The surface this nanobody covers on its bacterial target, a polymerase nucleotidyl transferase domain-containing protein, is mostly helical, with a greasy center and a polar, charged rim. The structures are predicted, and every verdict on binding was computed from how those modelled interfaces scored; nothing here was measured.

Target sequence: MSVSQIKTKIKKQELFLKSEFRVKKIGVFGSYSRNEQKKRSDIDILVEFSEEPGLFKFLALEEFLSQILNAKVDLVMKSALKPHIGKMILKEVNYI
Starting nanobody: EVQLVESGGGLVQAGGSLRLSCVASGIILSDYFMAWYRQPPGNERDWVATILGDRAVYADSVKGRFTVSRDNAKNTLYLQMNSLEPEDTATYYCWDLLHRIWGQGTLVTVSS

Backbone model:
């Protein structure tokens, strides 16, 4: 699955992501963003919220994204990024 | 013992309808996040629908034909399947995110 296909699938759910999960910005990073993914690679997703969720709602979002993408999603909040790794991720992220 | 039990599967002709049930025992079903999946013969498990609180989201292949619902008083999740096609032939499973458990599955066969 390409990053373009991932973006299309997530974009179809844009209104639902905003209303149910308060998603403000969402993007792909990691191997898919660099076009280095293997067939079974996890999909790395960076998210920002307009209102940060509790733990269960965060896990529900991660699972939901895994469902629509038919792949394991590793969901990361921008606010949780460590400084050095965060700089690298923010340079490569492909926002939807 | 904690179990999800799907039922309501069977043989149906194309264009027909079935209603699947998923009943929990030993737990109370999540009132927030539950899902239906299906596994066609010889294929991997595919997502069908998710219910999140009062909202439902469907895979493109079933949108407009399938409806997910729940009855909290009966601790039951439902999948109403209308306008069935041979491509809908699969074992159908329910999924409960809170407890991270699957049901045993119920077979749906749609003949042409």
């Amino acid at each position: 699955m390409s990053v373009s296909q991932i973006k299309t699938k997530i974009k179809k759910q844009e209104l639902f992501l905003k209303s149910e999960f308060r998603v403000k910005k969402i993007g792909v990073f990691g191997s898919y963003s660099r076009n280095e993914q293997k067939k079974r690679s996890d999909i790395d997703i960076l998210v920002e919220f307009s209102e940060e969720p509790g733990l269960f709602k965060f896990l529900a979002l991660e699972e939901f994204l895994s469902q629509i993408l038919n792949a394991k999603v590793d969901l990361v909040m921008k606010s949780a990024l460590k400084p050095h790794i965060g700089k690298m991720i923010l340079k490569e992220v492909n926002y939807i | 013992e904690v179990q999800l039990v799907e039922s309501g599967g069977g043989l149906v002709q194309a264009g027909g309808s079935l209603r699947l049930s998923c009943v929990a025992s030993g737990i109370i079903l999540s009132d927030y996040f539950m899902a239906w999946y299906r596994q066609p013969p010889g294929n991997e498990r595919d997502w069908v629908a998710t219910i999140l609180g009062d909202r439902a989201v469907y895979a493109d292949s079933v949108k407009g034909r399938f409806t997910v619902s729940r009855d909290n008083a009966k601790n039951t999740l439902y999948l109403q399947m209308n306008s069935l096609e041979p491509e809908d032939t699969a074992t159908y499973y329910c999924w409960d995110l809170l407890h991270r458990i699957w049901g045993q599955g119920t077979l749906v066969t749609v003949s042409s």

Residues are numbered sequentially along each chain as shown, not by an antibody scheme. The target's greasy center was formed by F16, F21, F56, L59, A60 and F64, with E63 and Q67 among them and K12, S19 and E20 toward the rim. In the starting design, the binder's F33 (CDR1) lay against A60, E63, F64 and Q67, while L97 and L98 (CDR3) covered F56, L97 also reaching A60 and E63. From CDR2, L52 packed on F16 and F21, and T50 hydrogen-bonded to Q67. Polar contacts held the edge: binder R55 formed a salt bridge with E20 and a hydrogen bond to S19, Y32 hydrogen-bonded to E20, and D60 paired with K12. This design was the first current lead.

### L97->I

The first mutant carried a single CDR3 swap, L97->I, and was predicted to be deleterious. L97 had packed on the target's F56, A60 and E63; I97 kept only E63. Elsewhere, the binder's Y32 lost its hydrogen bond to E20, D60 its salt bridge with K12, and Y37 its packing on Q67. Isoleucine is as greasy as leucine but branches closer to the backbone, so it probably reached the target less well. The starting design remained the current lead.

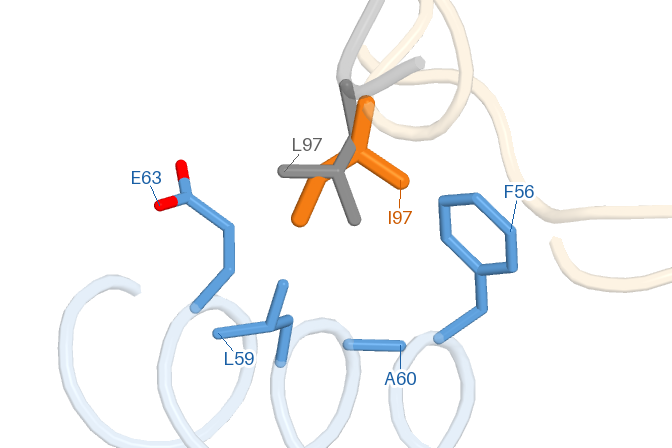
L97->I in close-up, with the old side chain in gray, the new one in orange and target residues F56, L59, A60 and E63 in blue. These views use one predicted model apiece and draw its polar contacts as dashes; the text follows the consensus of the predictions, so the two can differ.

### F33->A

In CDR1, the swap F33->A was predicted to be strongly deleterious. F33 had filled the space over the target's A60, E63, F64 and Q67 with an aromatic ring. With alanine there, the model gave no trustworthy placement of the residue against the target. The likely reason is size: a single methyl group leaves most of that space empty. The current lead was unchanged.

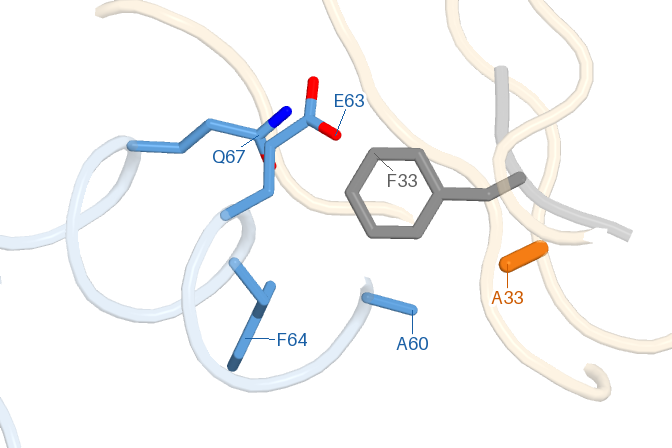
F33->A in close-up, with target residues A60, E63, F64 and Q67.

### L97->E

Position 97 came up again with L97->E, and this mutant was predicted to be strongly deleterious. The leucine's neighbors on the target were two greasy residues, F56 and A60, and the acidic E63. No reliable arrangement was modelled for the glutamate. A negative charge set among greasy side chains and close to another negative charge was probably unwelcome. The current lead still carried L97.

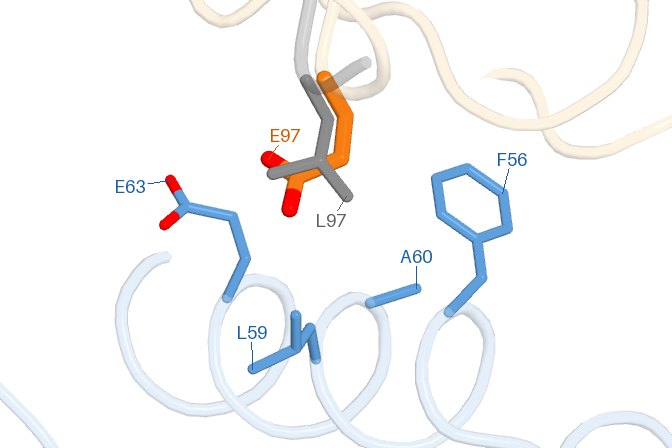
L97->E in close-up, with target residues F56, L59, A60 and E63.

### T50->F

The CDR2 swap T50->F was predicted to be strongly deleterious. T50 was a small residue whose contact with the target was a hydrogen bond to Q67. Phenylalanine's side chain cannot form that bond and is much bulkier, which may be why the interface could no longer be modelled with confidence. T50 stayed in the current lead.

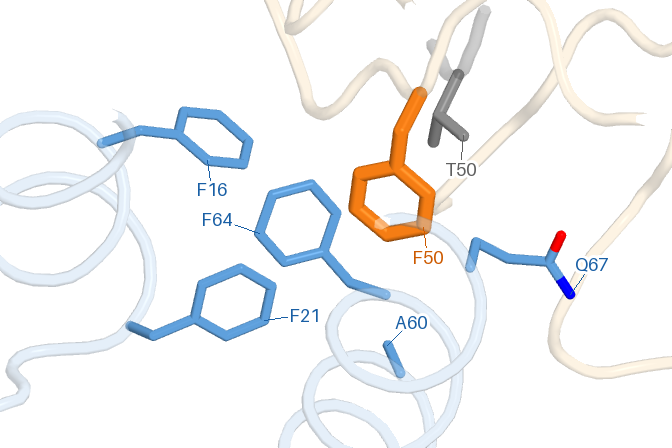
T50->F in close-up, with target residues F16, F21, A60, F64 and Q67.

### L97->F

The next mutant placed an aromatic ring in CDR3 through L97->F, and it was predicted to be beneficial. F97 kept all three of leucine's contacts, with the target's F56, A60 and E63, and added L59. Nearby, the binder's Y32 gained packing on K57 but gave up A60. The larger, flat ring probably covered more of this greasy patch than leucine could. The mutant became the current lead, so later swaps were made with F97 in place.

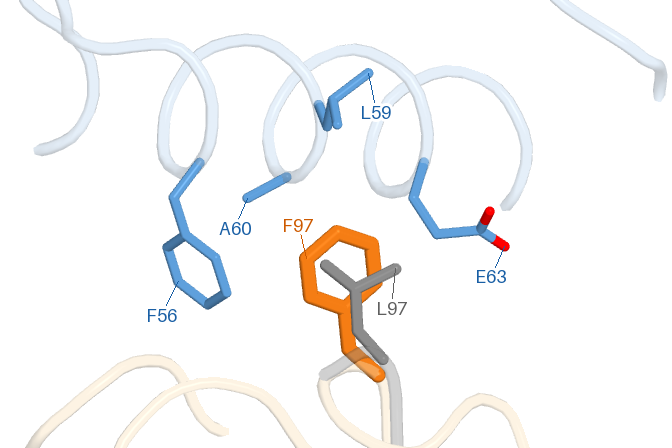
L97->F in close-up, with target residues F56, L59, A60 and E63.

### F33->W + F97->Y

Two aromatic swaps were made together, F33->W in CDR1 and F97->Y in CDR3, and the pair was predicted to be strongly deleterious. In the current lead, F33 covered the target's A60, E63, F64 and Q67, and F97 covered F56, L59, A60 and E63. Neither replacement was placed confidently. Tryptophan is bulkier than phenylalanine, and tyrosine adds a polar hydroxyl, so either could have disturbed the fit; the double mutant cannot say which did. Both phenylalanines were kept.

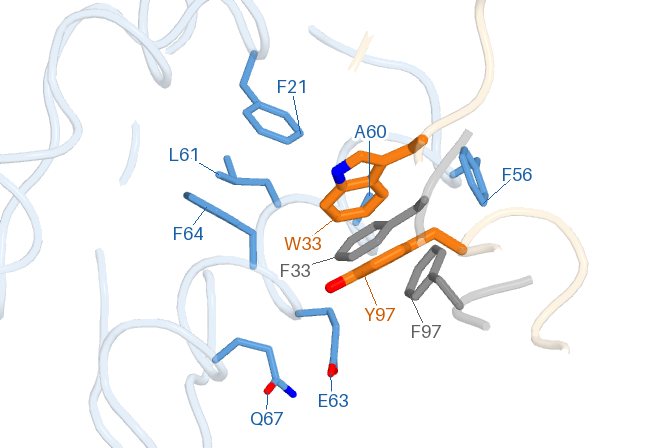
F33->W + F97->Y in close-up, with target residues F21, F56, A60, L61, E63, F64 and Q67.

### L98->F

One residue further along CDR3, the swap L98->F was predicted to be neutral. In the current lead, L98 made only marginal contact with the target's F56, whereas F98 packed on it more clearly. That extra contact brought no predicted advantage, perhaps because this position sat at the margin of the interface. The current lead kept L98.

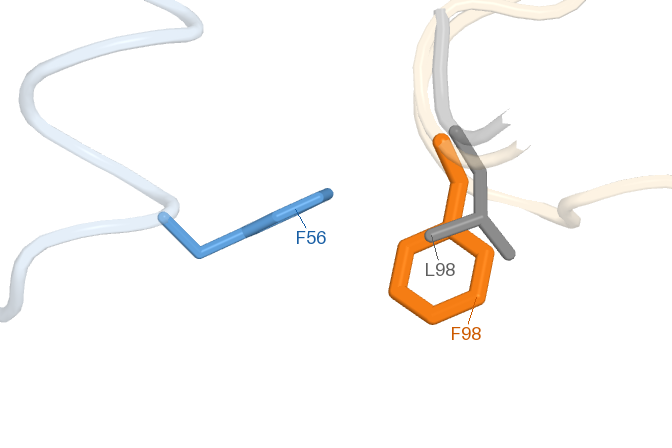
L98->F in close-up, with target residue F56.

### F33->D

A charged residue entered CDR1 with F33->D, and the mutant was predicted to be deleterious. D33 lost the packing on the target's A60, E63 and F64 and made a hydrogen bond to Q67 instead. Around it, the binder's W95 gained a hydrogen bond to E63 and T50 packed on Q67, but Y32 lost its contacts with E20 and K57, and Y37 its hydrogen bond to Q67. The new polar contacts apparently did not repay the loss of a large greasy side chain. F33 remained in the current lead.

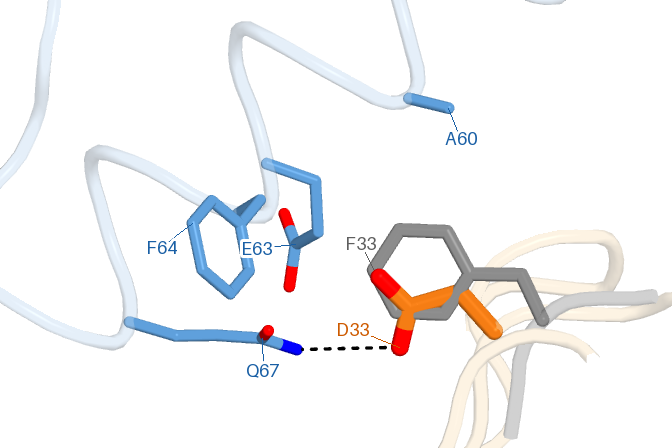
F33->D in close-up, with target residues A60, E63, F64 and Q67.

### L98->H

With L98->H, a polar ring took the leucine's place, and the mutant was predicted to be neutral. H98 packed on the target's F56 more firmly than L98 had, while the binder's Y37 lost its packing on Q67. Histidine's flat ring can rest against an aromatic neighbor, which may explain why its polarity cost little here. The current lead did not change.

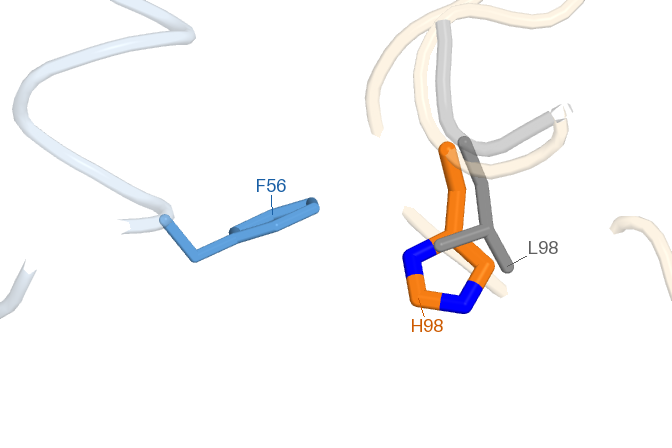
L98->H in close-up, with target residue F56.

### W95->Y + L98->Y

Two tyrosines were brought into CDR3 together, W95->Y and L98->Y, and the combination was predicted to be strongly deleterious. W95 had packed on the target's E63, and L98 had lain at the edge of F56. Neither tyrosine was given a dependable position. Losing the larger tryptophan ring is a plausible cause, but the swaps were not separated, so the blame cannot be assigned. The current lead retained W95 and L98.

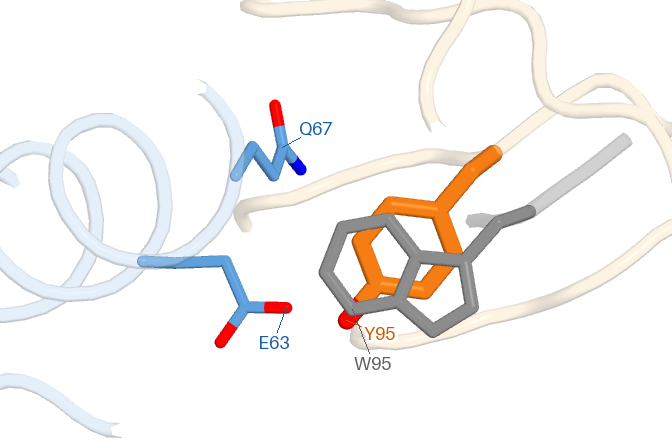
W95->Y + L98->Y in close-up, showing the W95 swap with target residues E63 and Q67.

### L98->I

The conservative swap L98->I was predicted to be neutral. I98 packed on the target's F56, where L98 had made only slight contact. The two side chains are equally greasy and similar in size, so a small effect is unsurprising. L98 was carried forward.

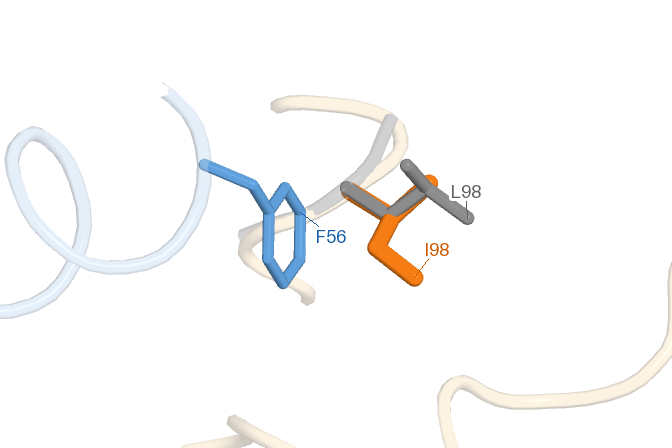
L98->I in close-up, with target residue F56.

### F33->M + L52->F

This mutant joined F33->M in CDR1 to L52->F in CDR2, and the pair was predicted to be beneficial. M33 held on to the target's A60, E63 and F64 but released Q67. F52 kept F16 and F21, exchanged E20 for F64, and so lay wholly among aromatic residues. The binder's Y37 lost its packing on Q67. A slimmer, flexible methionine beside a broader ring at 52 may have shared the surface around F64 well, though the separate contributions are unknown. The double mutant became the current lead, with M33, F52 and F97.

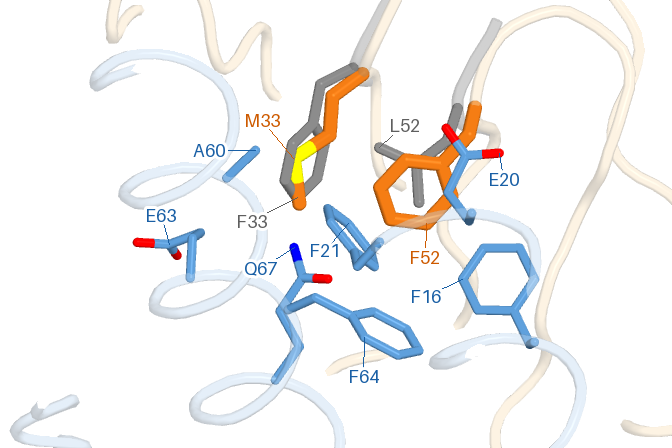
F33->M + L52->F in close-up, with target residues F16, E20, F21, A60, E63, F64 and Q67.

### A35->G

At the end of CDR1, the swap A35->G was predicted to be deleterious. A35 had only grazed the target's Q67, and G35 made no lasting contact. Meanwhile the binder's Y37 regained packing on Q67, and W47 gained F64. These contacts do not account for the result; glycine's added backbone flexibility is one possible reason. The current lead kept A35.

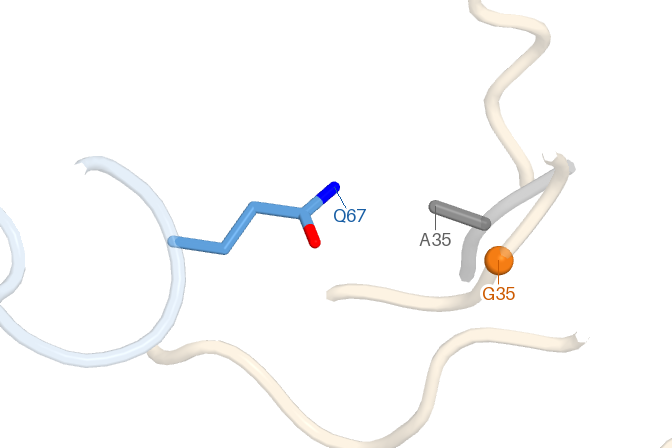
A35->G in close-up, with target residue Q67.

### M33->Y + L98->Y

Tyrosines came in at two positions, M33->Y in CDR1 and L98->Y in CDR3, and together they were predicted to be deleterious. Y33 packed on the target's A60, E63 and Q67 and hydrogen-bonded to Q67 and to the backbone of F64. Y98 stayed on F56, and the binder's Y37 regained packing on Q67. The contact list thus grew while the prediction worsened, and the contacts do not explain why. Nor can either tyrosine be singled out. M33 and L98 stayed in the current lead.

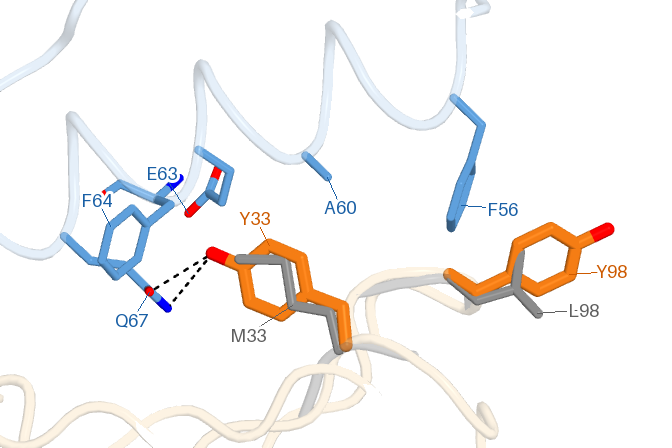
M33->Y + L98->Y in close-up, with target residues F56, A60, E63, F64 and Q67.

### L98->F, now beside M33 and F52

The swap L98->F returned in the newer background and was again predicted to be neutral. Leucine and phenylalanine both packed on the target's F56, and no other contact changed. One greasy side chain probably served about as well as the other here. The current lead was unaltered.

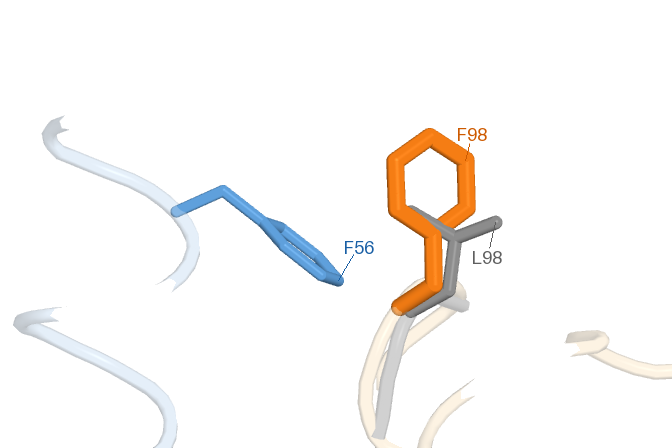
L98->F in close-up in the later background, with target residue F56.

### F97->M

The last mutant carried F97->M and was predicted to be strongly deleterious. M97 still packed on the target's F56, L59 and A60 but lost E63, to which the binder's R100 now formed a salt bridge. Methionine is greasy but has no aromatic ring, which may have mattered on this patch. Even so, the modest change in contacts does not fully explain so large a drop.

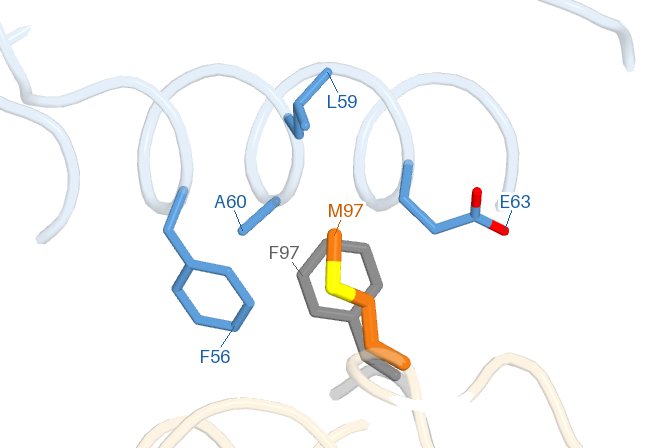
F97->M in close-up, with target residues F56, L59, A60 and E63.

### The final design and what the target wants

The best design overall was therefore the current lead carrying F33->M, L52->F and L97->F. Compared with the starting design, it was predicted to be strongly beneficial, although confidence in its modelled interface was only moderate.

Final nanobody: EVQLVESGGGLVQAGGSLRLSCVASGIILSDYMMAWYRQPPGNERDWVATIFGDRAVYADSVKGRFTVSRDNAKNTLYLQMNSLEPEDTATYYCWDFLHRIWGQGTLVTVSS

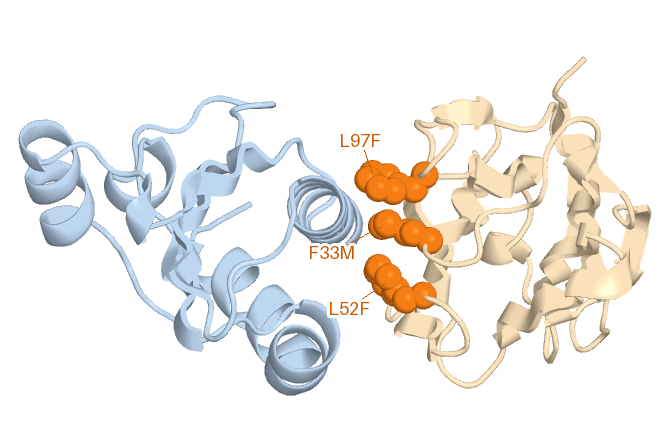
The whole final complex, with the target in pale blue, the binder in pale orange and the side chains that differ from the start, M33, F52 and F97, as orange spheres.

The predictions favored a binder that presses greasy side chains onto the target's helical center and keeps polar contacts around it. Position 97 carried the clearest lesson: phenylalanine over F56, L59, A60 and E63 was preferred to leucine, while isoleucine, methionine and glutamate all fared worse than the lead they replaced. Tyrosine there was seen only alongside W33, so its own effect is unknown.

Position 33 called for a sizeable greasy side chain facing A60, E63 and F64; alanine and aspartate were both disfavored. Methionine at 33 and phenylalanine at 52 did well as a pair, but neither was shown to help alone. Position 50 favored a small residue able to hydrogen-bond to Q67, and phenylalanine was a poor substitute. Alanine was preferred to glycine at 35.

Position 98, beside F56, was forgiving: phenylalanine, histidine and isoleucine were all neutral, and tyrosine appeared only in unsuccessful pairs. W95 is best kept, with the caution that it was changed only together with L98. At the rim, R55 facing S19 and E20, and D60 facing K12, matched the target's charge and polarity and were never varied, so keeping them is a sensible default rather than a tested rule. Above all, added contacts did not guarantee a better prediction, as the mutant with Y33 and Y98 showed.